Designing a minibinder against a site-specific integrase

The target is a site-specific integrase from Thermoleophilia, or possibly one domain of it. Enzymes of this kind cut and rejoin DNA at particular sequences.

Target sequence: MRHTGEHRHGWRLRAMIVVLWRAGLRIHEALALAEHDLDPRCGSLLVRNGKGGKRRELGMDEWGWEQLRPWLTARPELPGGKLFCIIDGPTRGRPWSSAAVRRECRRLAAQAGVRRRFAPHQLRTRTRSS

The binding site is largely helical. It combines nonpolar side chains, including Ile17, Leu20, Trp21, Trp63 and Val101, with basic ones such as Arg14, Arg22 and Arg102, while loops contribute Arg26, Phe118 and Pro120. The binder has 87 residues and four helices.

Starting design: NRKEDIERLLRRGERRFERALERHRHRFESEEDREIARDLIIIFEMFKTYLRQNPGDPSVLPFAEELFSEKFIRRRVERWIRRNRRQ

This is the structural model for those sequences.
């Protein structure tokens, strides 16, 4: 059996995409989610420190929850805390940071040879910020 | 083949995403607006990364098609910008 950690990186990324894109959270809101903020039975996510610092519940459809399920199943095997966390190494279980997300995306884009940005010049994100 | 289908999907999705952002470029005047737009770009980069790294997963294409239809991308970008500008 192959090391489950290899699949966990993909499961985490897919879950992040769904939370951001399907549920509509901002990146910092998604990174602030604790495991207990998700209620798959009720179909809800509790957003902490939303706009204006307010808490609110958001819904997501069954399709969205199915996309999260592999990560939600794997997450309890790591030290408890935030939903999105580091999977490998000595910081395993520590919260995933906004800087880490950006760094991971840039590293993978570089590996794939992506060279062009499609956004207006004034909006482009620096690709080498650490 | 699946890698080829993934790249075709990415080109199509990228064009749709660029058009949605360009439709709203006049709204990116404040630093808050620009931060919102940068978040959208990062999310799309995550999507491209995920698709390219998982060509062997048969669920990848249906996943991408569900999330990045032209209608959905346009509406999501509009709602994201409006949601983060209110209050």
């Amino acid at each position: 059996m192959r090391h489950t950690g290899e699949h966990r990186h993909g499961w985490r990324l897919r879950a992040m995409i769904v939370v951001l894109w399907r549920a509509g959270l901002r990146i910092h809101e998604a990174l602030a989610l604790a495991e207990h903020d998700l209620d798959p039975r009720c179909g809800s996510l509790l957003v902490r420190n939303g706009k204006g610092g307010k808490r609110r519940e958001l819904g997501m459809d069954e399709w969205g929850w199915e996309q999260l399920r592999p990560w939600l199943t794997a997450r309890p095997e790591l030290p408890g805390g935030k939903l999105f966390c580091i999977i490998d190494g000595p910081t395993r279980g520590r919260p995933w940071s906004s800087a880490a997300v950006r760094r991971e995306c840039r590293r993978l884009a570089a590996q794939a040879g992506v060279r062009r940005r499609f956004a207006p010049h004034q909006l482009r994100t620096r690709t080498r910020s650490s | 083949n699946r890698k080829e289908d993934i790249e075709r999907l990415l080109r199509r999705g990228e064009r749709r995403f660029e058009r949605a952002l360009e439709r709203h470029r006049h709204r990116f005047e404040s630093e808050e607006d620009r931060e919102i737009a940068r978040d959208l770009i990062i999310i799309f980069e995550m999507f491209k990364t995920y698709l390219r790294q998982n060509p062997g997963d048969p669920s990848v294409l249906p996943f991408a098609e569900e999330l990045f239809s032209e209608k959905f991308i346009r509406r999501r970008v509009e709602r994201w910008i409006r949601r983060n500008r209110r209050q």

All structures and binding outcomes here come from computation, and none has been measured. Each variant carries mutations in the binder and is compared with the working design, the best one so far, which at first is the starting design.

By the model's reckoning, the D39N+F63Y variant is a far weaker binder than the working design. In the starting complex, the binder's Asp39 on helix 2 forms salt bridges with target Arg26 and Arg102, and its Phe63 on helix 3 nestles among target Arg14, Ile17, Val18, Trp63 and Gln67. Asparagine removes the charge, and tyrosine adds a hydroxyl to a mostly nonpolar contact. Either could be costly, but the variant cannot be placed reliably on the target, so its contacts are unknown.

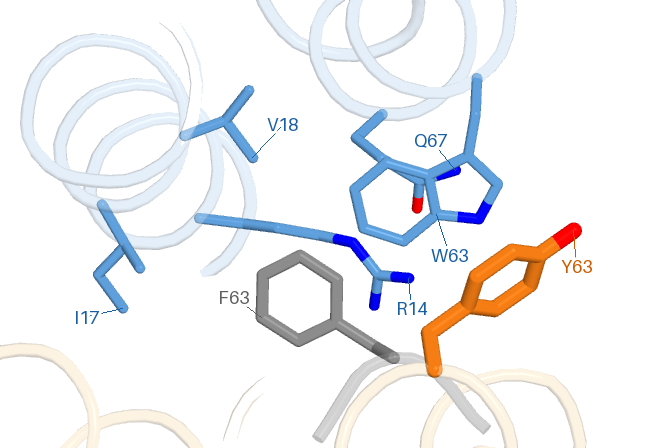
F63Y, laid onto the earlier design's pose, is shown with target Arg14, Ile17, Val18, Trp63 and Gln67, with the old side chain gray, the new one orange and target residues blue. Throughout, dashed lines are the polar contacts of just the one model drawn; some don't hold up in repeat predictions, and the text doesn't count them.

The R34P+F63I variant's predicted affinity sinks far below that of the working design. The binder's Arg34 normally rests against target Leu123, and proline there may distort helix 2. At position 63, isoleucine stays nonpolar but lacks the broad face of a ring. Again no trustworthy binding arrangement emerges, so these explanations remain inferences.

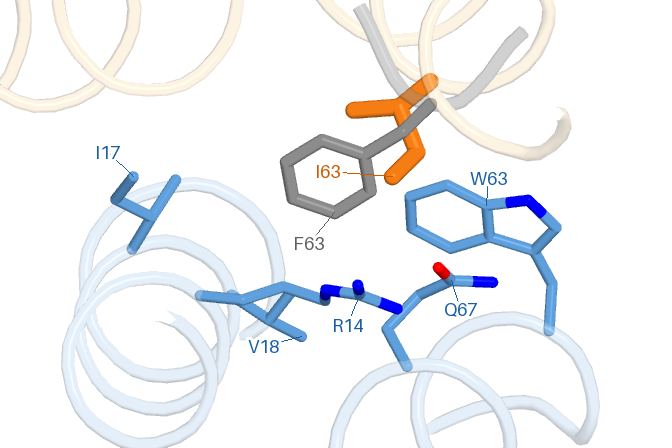
F63I is shown with target Arg14, Ile17, Val18, Trp63 and Gln67.

Here's what Y50F+S59D does to this binder: it sharply lowers predicted affinity. The binder's Tyr50 on helix 2 and Ser59 on helix 3 both hydrogen-bond to target Arg14. Phenylalanine keeps most of the tyrosine's packing but loses that bond, while Asp59 forms a salt bridge with the arginine. A new charge pair is no guarantee of improvement, and this arginine may be better served by the original hydroxyls.

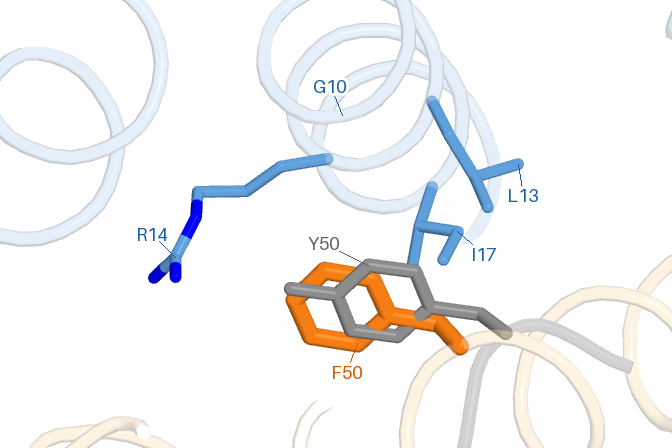
Y50F is shown with target Gly10, Leu13, Arg14 and Ile17.

By the model's reckoning, D39E+I42E is a far stronger binder than the working design. The binder's longer Glu39 keeps the salt bridge to target Arg26 and adds a hydrogen bond to the backbone of target Ile27. It gives up target Arg102, which now pairs with the binder's Glu42, where isoleucine offered only nonpolar contact. Giving each arginine its own acid plausibly explains the gain, although helix 1 also picks up contacts with target Pro120 and Gln122. This variant becomes the working design.

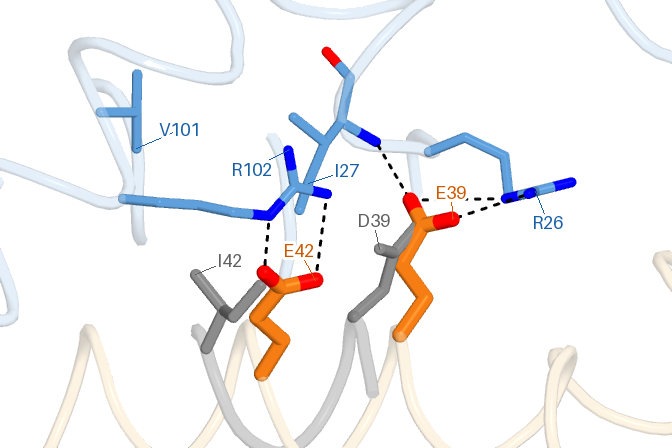
D39E+I42E is shown with target Arg26, Ile27, Val101 and Arg102.

The E42L+S59N variant's modelled affinity probably falls below that of the working design. The binder's Leu42 touches target Arg102 and Cys105 but cannot form a salt bridge, and its Asn59 only grazes target Arg14, to which serine was hydrogen-bonded. The binder's Glu39 and Asp57 pick up salt bridges to Arg102 and Arg14 respectively, but apparently do not make up the difference.

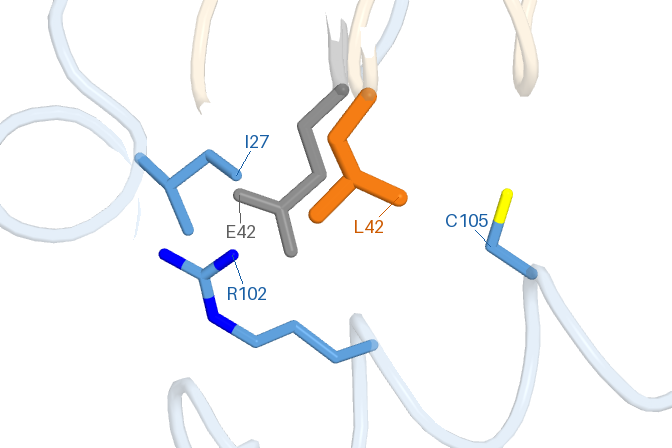
E42L is shown with target Ile27, Arg102 and Cys105.

Here's what E18R+L40Y does: it reduces predicted affinity. On helix 1, the binder's Arg18 still meets target Phe118 but loses the backbone hydrogen bond to target Gln122 seen with glutamate. The binder's Leu21 and Glu22 also let go of Gln122. On helix 2, Tyr40 lies against target Trp21 just as leucine did, so the loosening of helix 1 is the more visible cost.

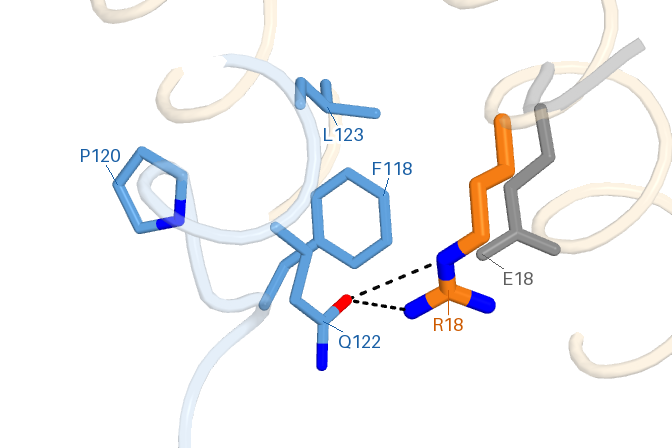
E18R is shown with target Phe118, Pro120, Gln122 and Leu123.

In the model, M46Q+R76W binds far more weakly than the working design. The binder's Met46 on helix 2 occupies a nonpolar patch formed by target Leu20, Val101 and Cys105. Glutamine hydrogen-bonds to the Val101 backbone but leaves Leu20, and burying its amide may be expensive. On helix 4, Trp76 retains the contacts arginine made with target Trp21. That casts suspicion on position 46 without isolating it.

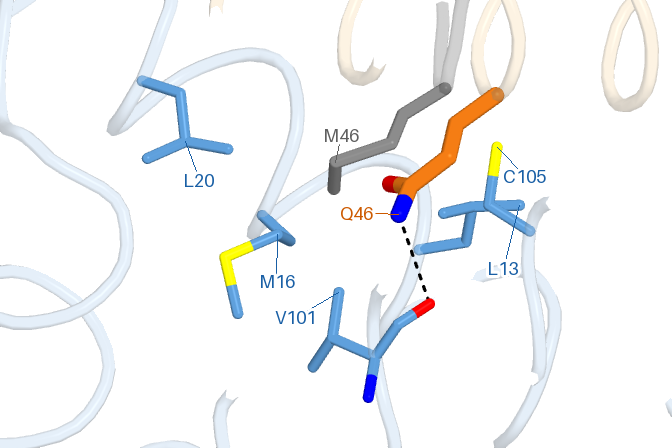
M46Q is shown with target Leu13, Met16, Leu20, Val101 and Cys105.

The E14L+R38F variant's predicted affinity probably drops below that of the working design. In the latter, the binder's Glu14 on helix 1 forms a salt bridge with target Arg116, and its Arg38 on helix 2 hydrogen-bonds to the backbone of target Leu123. The replacements still touch target Phe118 and Leu123 respectively, but neither can make the polar interaction, which may account for the decline.

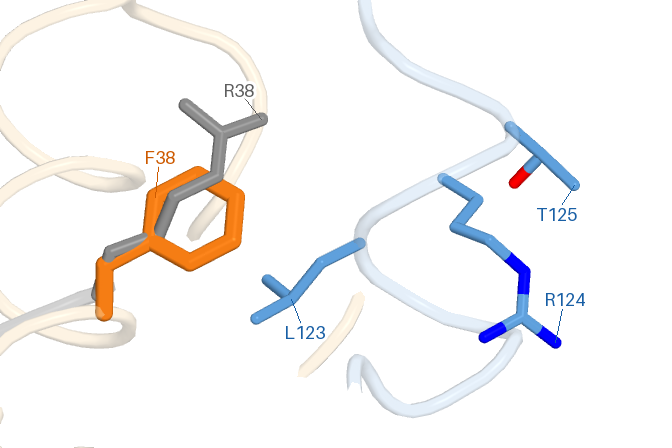
R38F is shown with target Leu123, Arg124 and Thr125.

Here's what E45D+M46I does to this binder: it leaves predicted affinity about the same, so the working design stays. The binder's shorter Asp45 loses the hydrogen bond from glutamate to the backbone of target Phe118. Its Ile46 keeps contact with target Val101 and Cys105, though not Leu20. Since glutamine also lost Leu20, the comparison suggests that nonpolar character at position 46 matters more than reach.

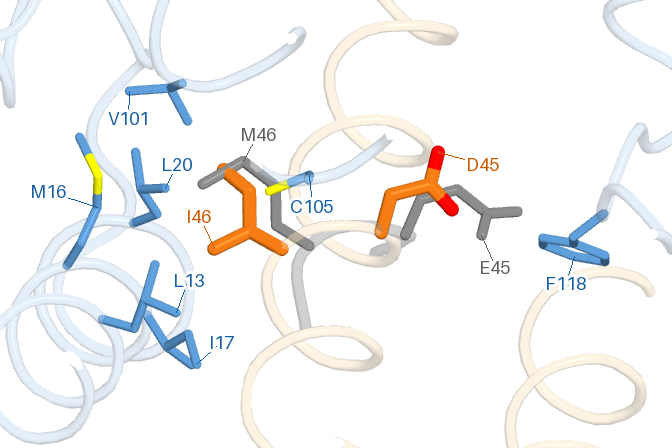
E45D+M46I is shown with target Leu13, Met16, Ile17, Leu20, Val101, Cys105 and Phe118.

By the model's reckoning, L21E+R86K is a weaker binder than the working design. The binder's Leu21 on helix 1 sits against target Pro120, Gln122 and Leu123, whereas glutamate finds no lasting contact, and nearby hydrogen bonds to Gln122 disappear. Near the binder's C terminus, position 86 only brushes target Lys51 as either arginine or lysine. Losing the leucine's nonpolar surface is therefore the likelier cause.

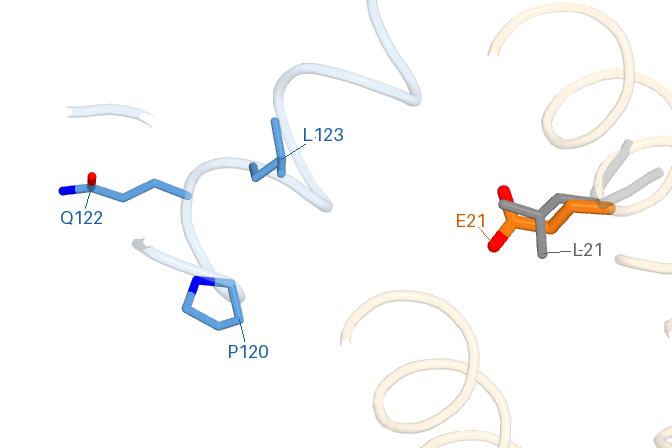
L21E is shown with target Pro120, Gln122 and Leu123.

The E39M+Y50F variant's computed affinity sinks far below that of the working design. The binder's Met39 still touches target Ile27, but the hydrogen bond to its backbone and the salt bridge to target Arg26 are gone. The binder's Phe50 loses its hold on target Leu13, Arg14 and Ile17, meeting only Gly10. Both mutations repeat an earlier pattern: large predicted losses accompany removal of the charge at 39 or the hydroxyl at 50, though neither is tested alone.

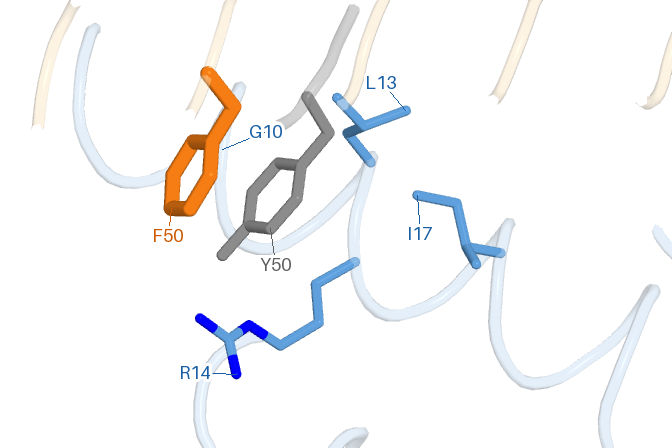
Y50F is shown with target Gly10, Leu13, Arg14 and Ile17.

Here's what E14K+E31D does: it lowers expected affinity. The binder's Lys14 still touches target Phe118, but puts a positive charge where glutamate paired with target Arg116. On helix 2, shortening Glu31 removes only a glancing contact with target Thr125. Together with the leucine variant, this points to a preference for an acid at position 14.

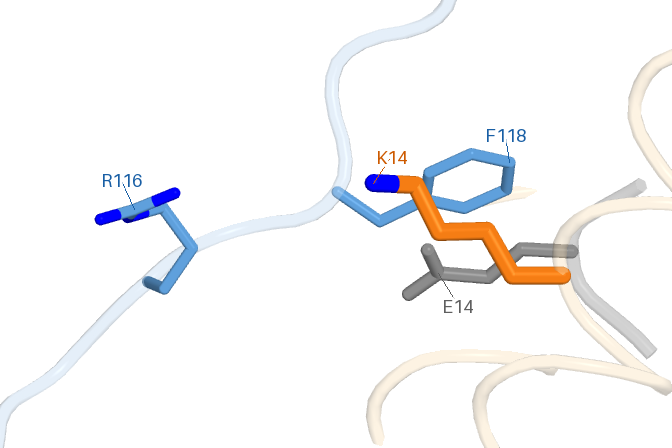
E14K is shown with target Arg116 and Phe118.

By the model's reckoning, I36L+W80Q is a stronger binder than the working design. On helix 2, the binder's Leu36 reaches target Arg26, whereas isoleucine had no stable partner. On helix 4, Gln80 largely withdraws from that arginine, against which tryptophan lay. Meanwhile the binder's Arg76 gains hydrogen bonds to the backbone of target Leu20 and Leu25, and contact with Gly24. Removing the bulky ring may let it settle in, but the mutations share the credit. This variant is now the working design.

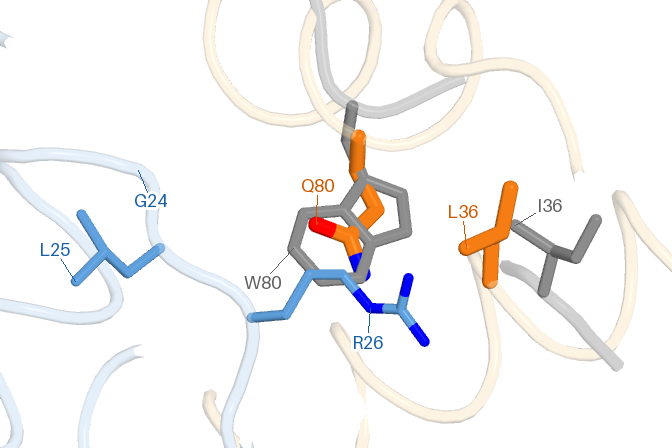
I36L+W80Q is shown with target Gly24, Leu25 and Arg26.

The F17S+L21F variant's predicted affinity falls far below that of the working design. The binder's Phe17 on helix 1 spans target Trp21 and Phe118, and the small serine retains only Phe118. The binder's Phe21 meets target Phe118 and Pro120 but leaves Gln122, to which neighboring hydrogen bonds are also lost. A ring at 21 apparently cannot replace the one at 17, and may itself fit less well than leucine.

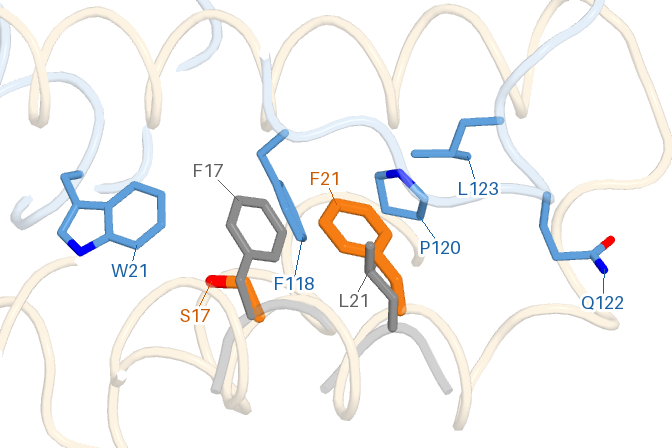
F17S+L21F is shown with target Trp21, Phe118, Pro120, Gln122 and Leu123.

Here's what E22D+R25S does to this binder: it keeps predicted affinity roughly level, and the working design is retained. On helix 1, the binder's Asp22 hydrogen-bonds to target Gln122 as glutamate did, and position 25 has no persistent target contact before or after. Shorter side chains seem tolerable here because the existing interaction survives.

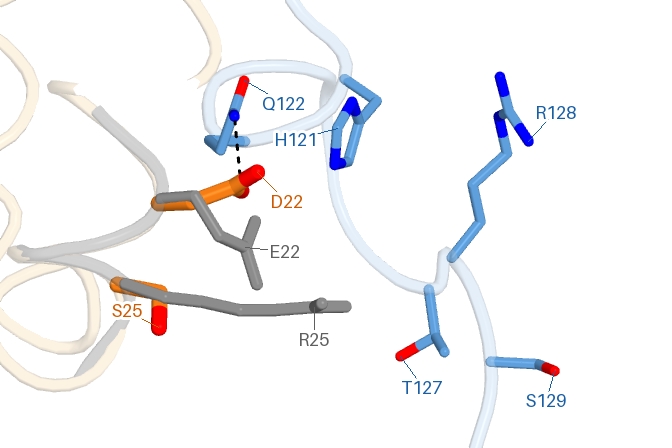
E22D+R25S is shown with target His121, Gln122, Thr127, Arg128 and Ser129.

In the model, F72L+R76W is a weaker binder than the working design. The binder's Phe72 on helix 4 covers target Trp21 and Arg22, while leucine merely skims Arg22. The binder's Trp76 still touches target Trp21 and hydrogen-bonds to the Leu20 backbone, but loses the bonds to the Trp21 and Leu25 backbone. Arginine, with its several hydrogen-bond donors, probably suits this stretch better, although the lost phenylalanine could matter as much.

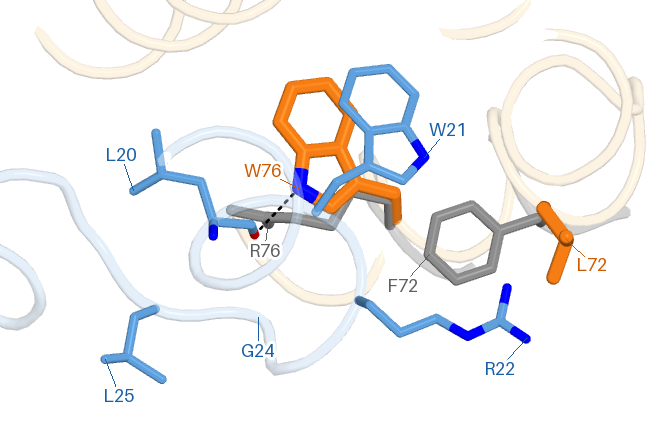
F72L+R76W is shown with target Leu20, Trp21, Arg22, Gly24 and Leu25.

The best design overall carries I36L+D39E+I42E+W80Q. It is predicted to bind far more strongly than the starting design, and its interface is modelled with confidence.

Final design: NRKEDIERLLRRGERRFERALERHRHRFESEEDRELARELIEIFEMFKTYLRQNPGDPSVLPFAEELFSEKFIRRRVERQIRRNRRQ

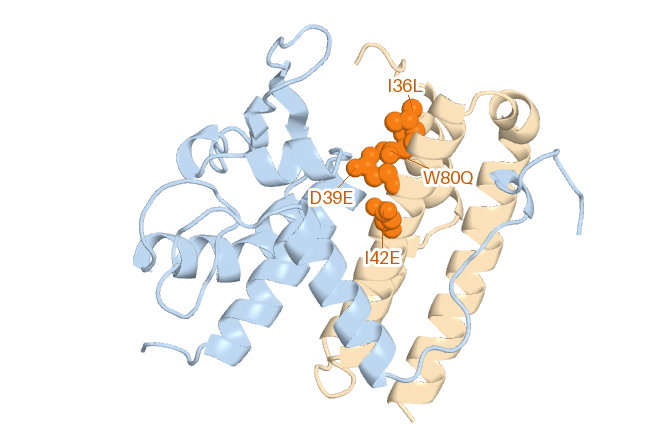
The whole final complex is shown with the target pale blue, the binder pale orange and the side chains that differ from the start as orange spheres.

What does this target want from a binder? Because mutations come in pairs, the preferences at single positions are inferred. The predictions favor acids facing the target's arginines, chiefly binder Glu39 at Arg26 and Glu42 at Arg102. They also favor Glu14, although its salt bridge is absent from the final model. Target Arg14 seems to prefer the hydroxyls of binder Tyr50 and Ser59.

The predictions also favor nonpolar coverage: binder Phe17 and Phe72 against target Trp21, binder Phe63 between target Ile17 and Trp63, binder Leu21 beside target Pro120, and methionine or isoleucine at 46 over target Val101 and Cys105. Around target Gly24 to Arg26, they favor binder Arg76 bonding to the backbone, accompanied by Leu36 and Gln80.

They weigh against neutralizing 39 or 42, removing the hydroxyl at 50, putting polar side chains at 17, 21 or 46, and replacing Phe63 or Arg76. Proline within helix 2 and new positive charges at 14 or 18 are also best avoided.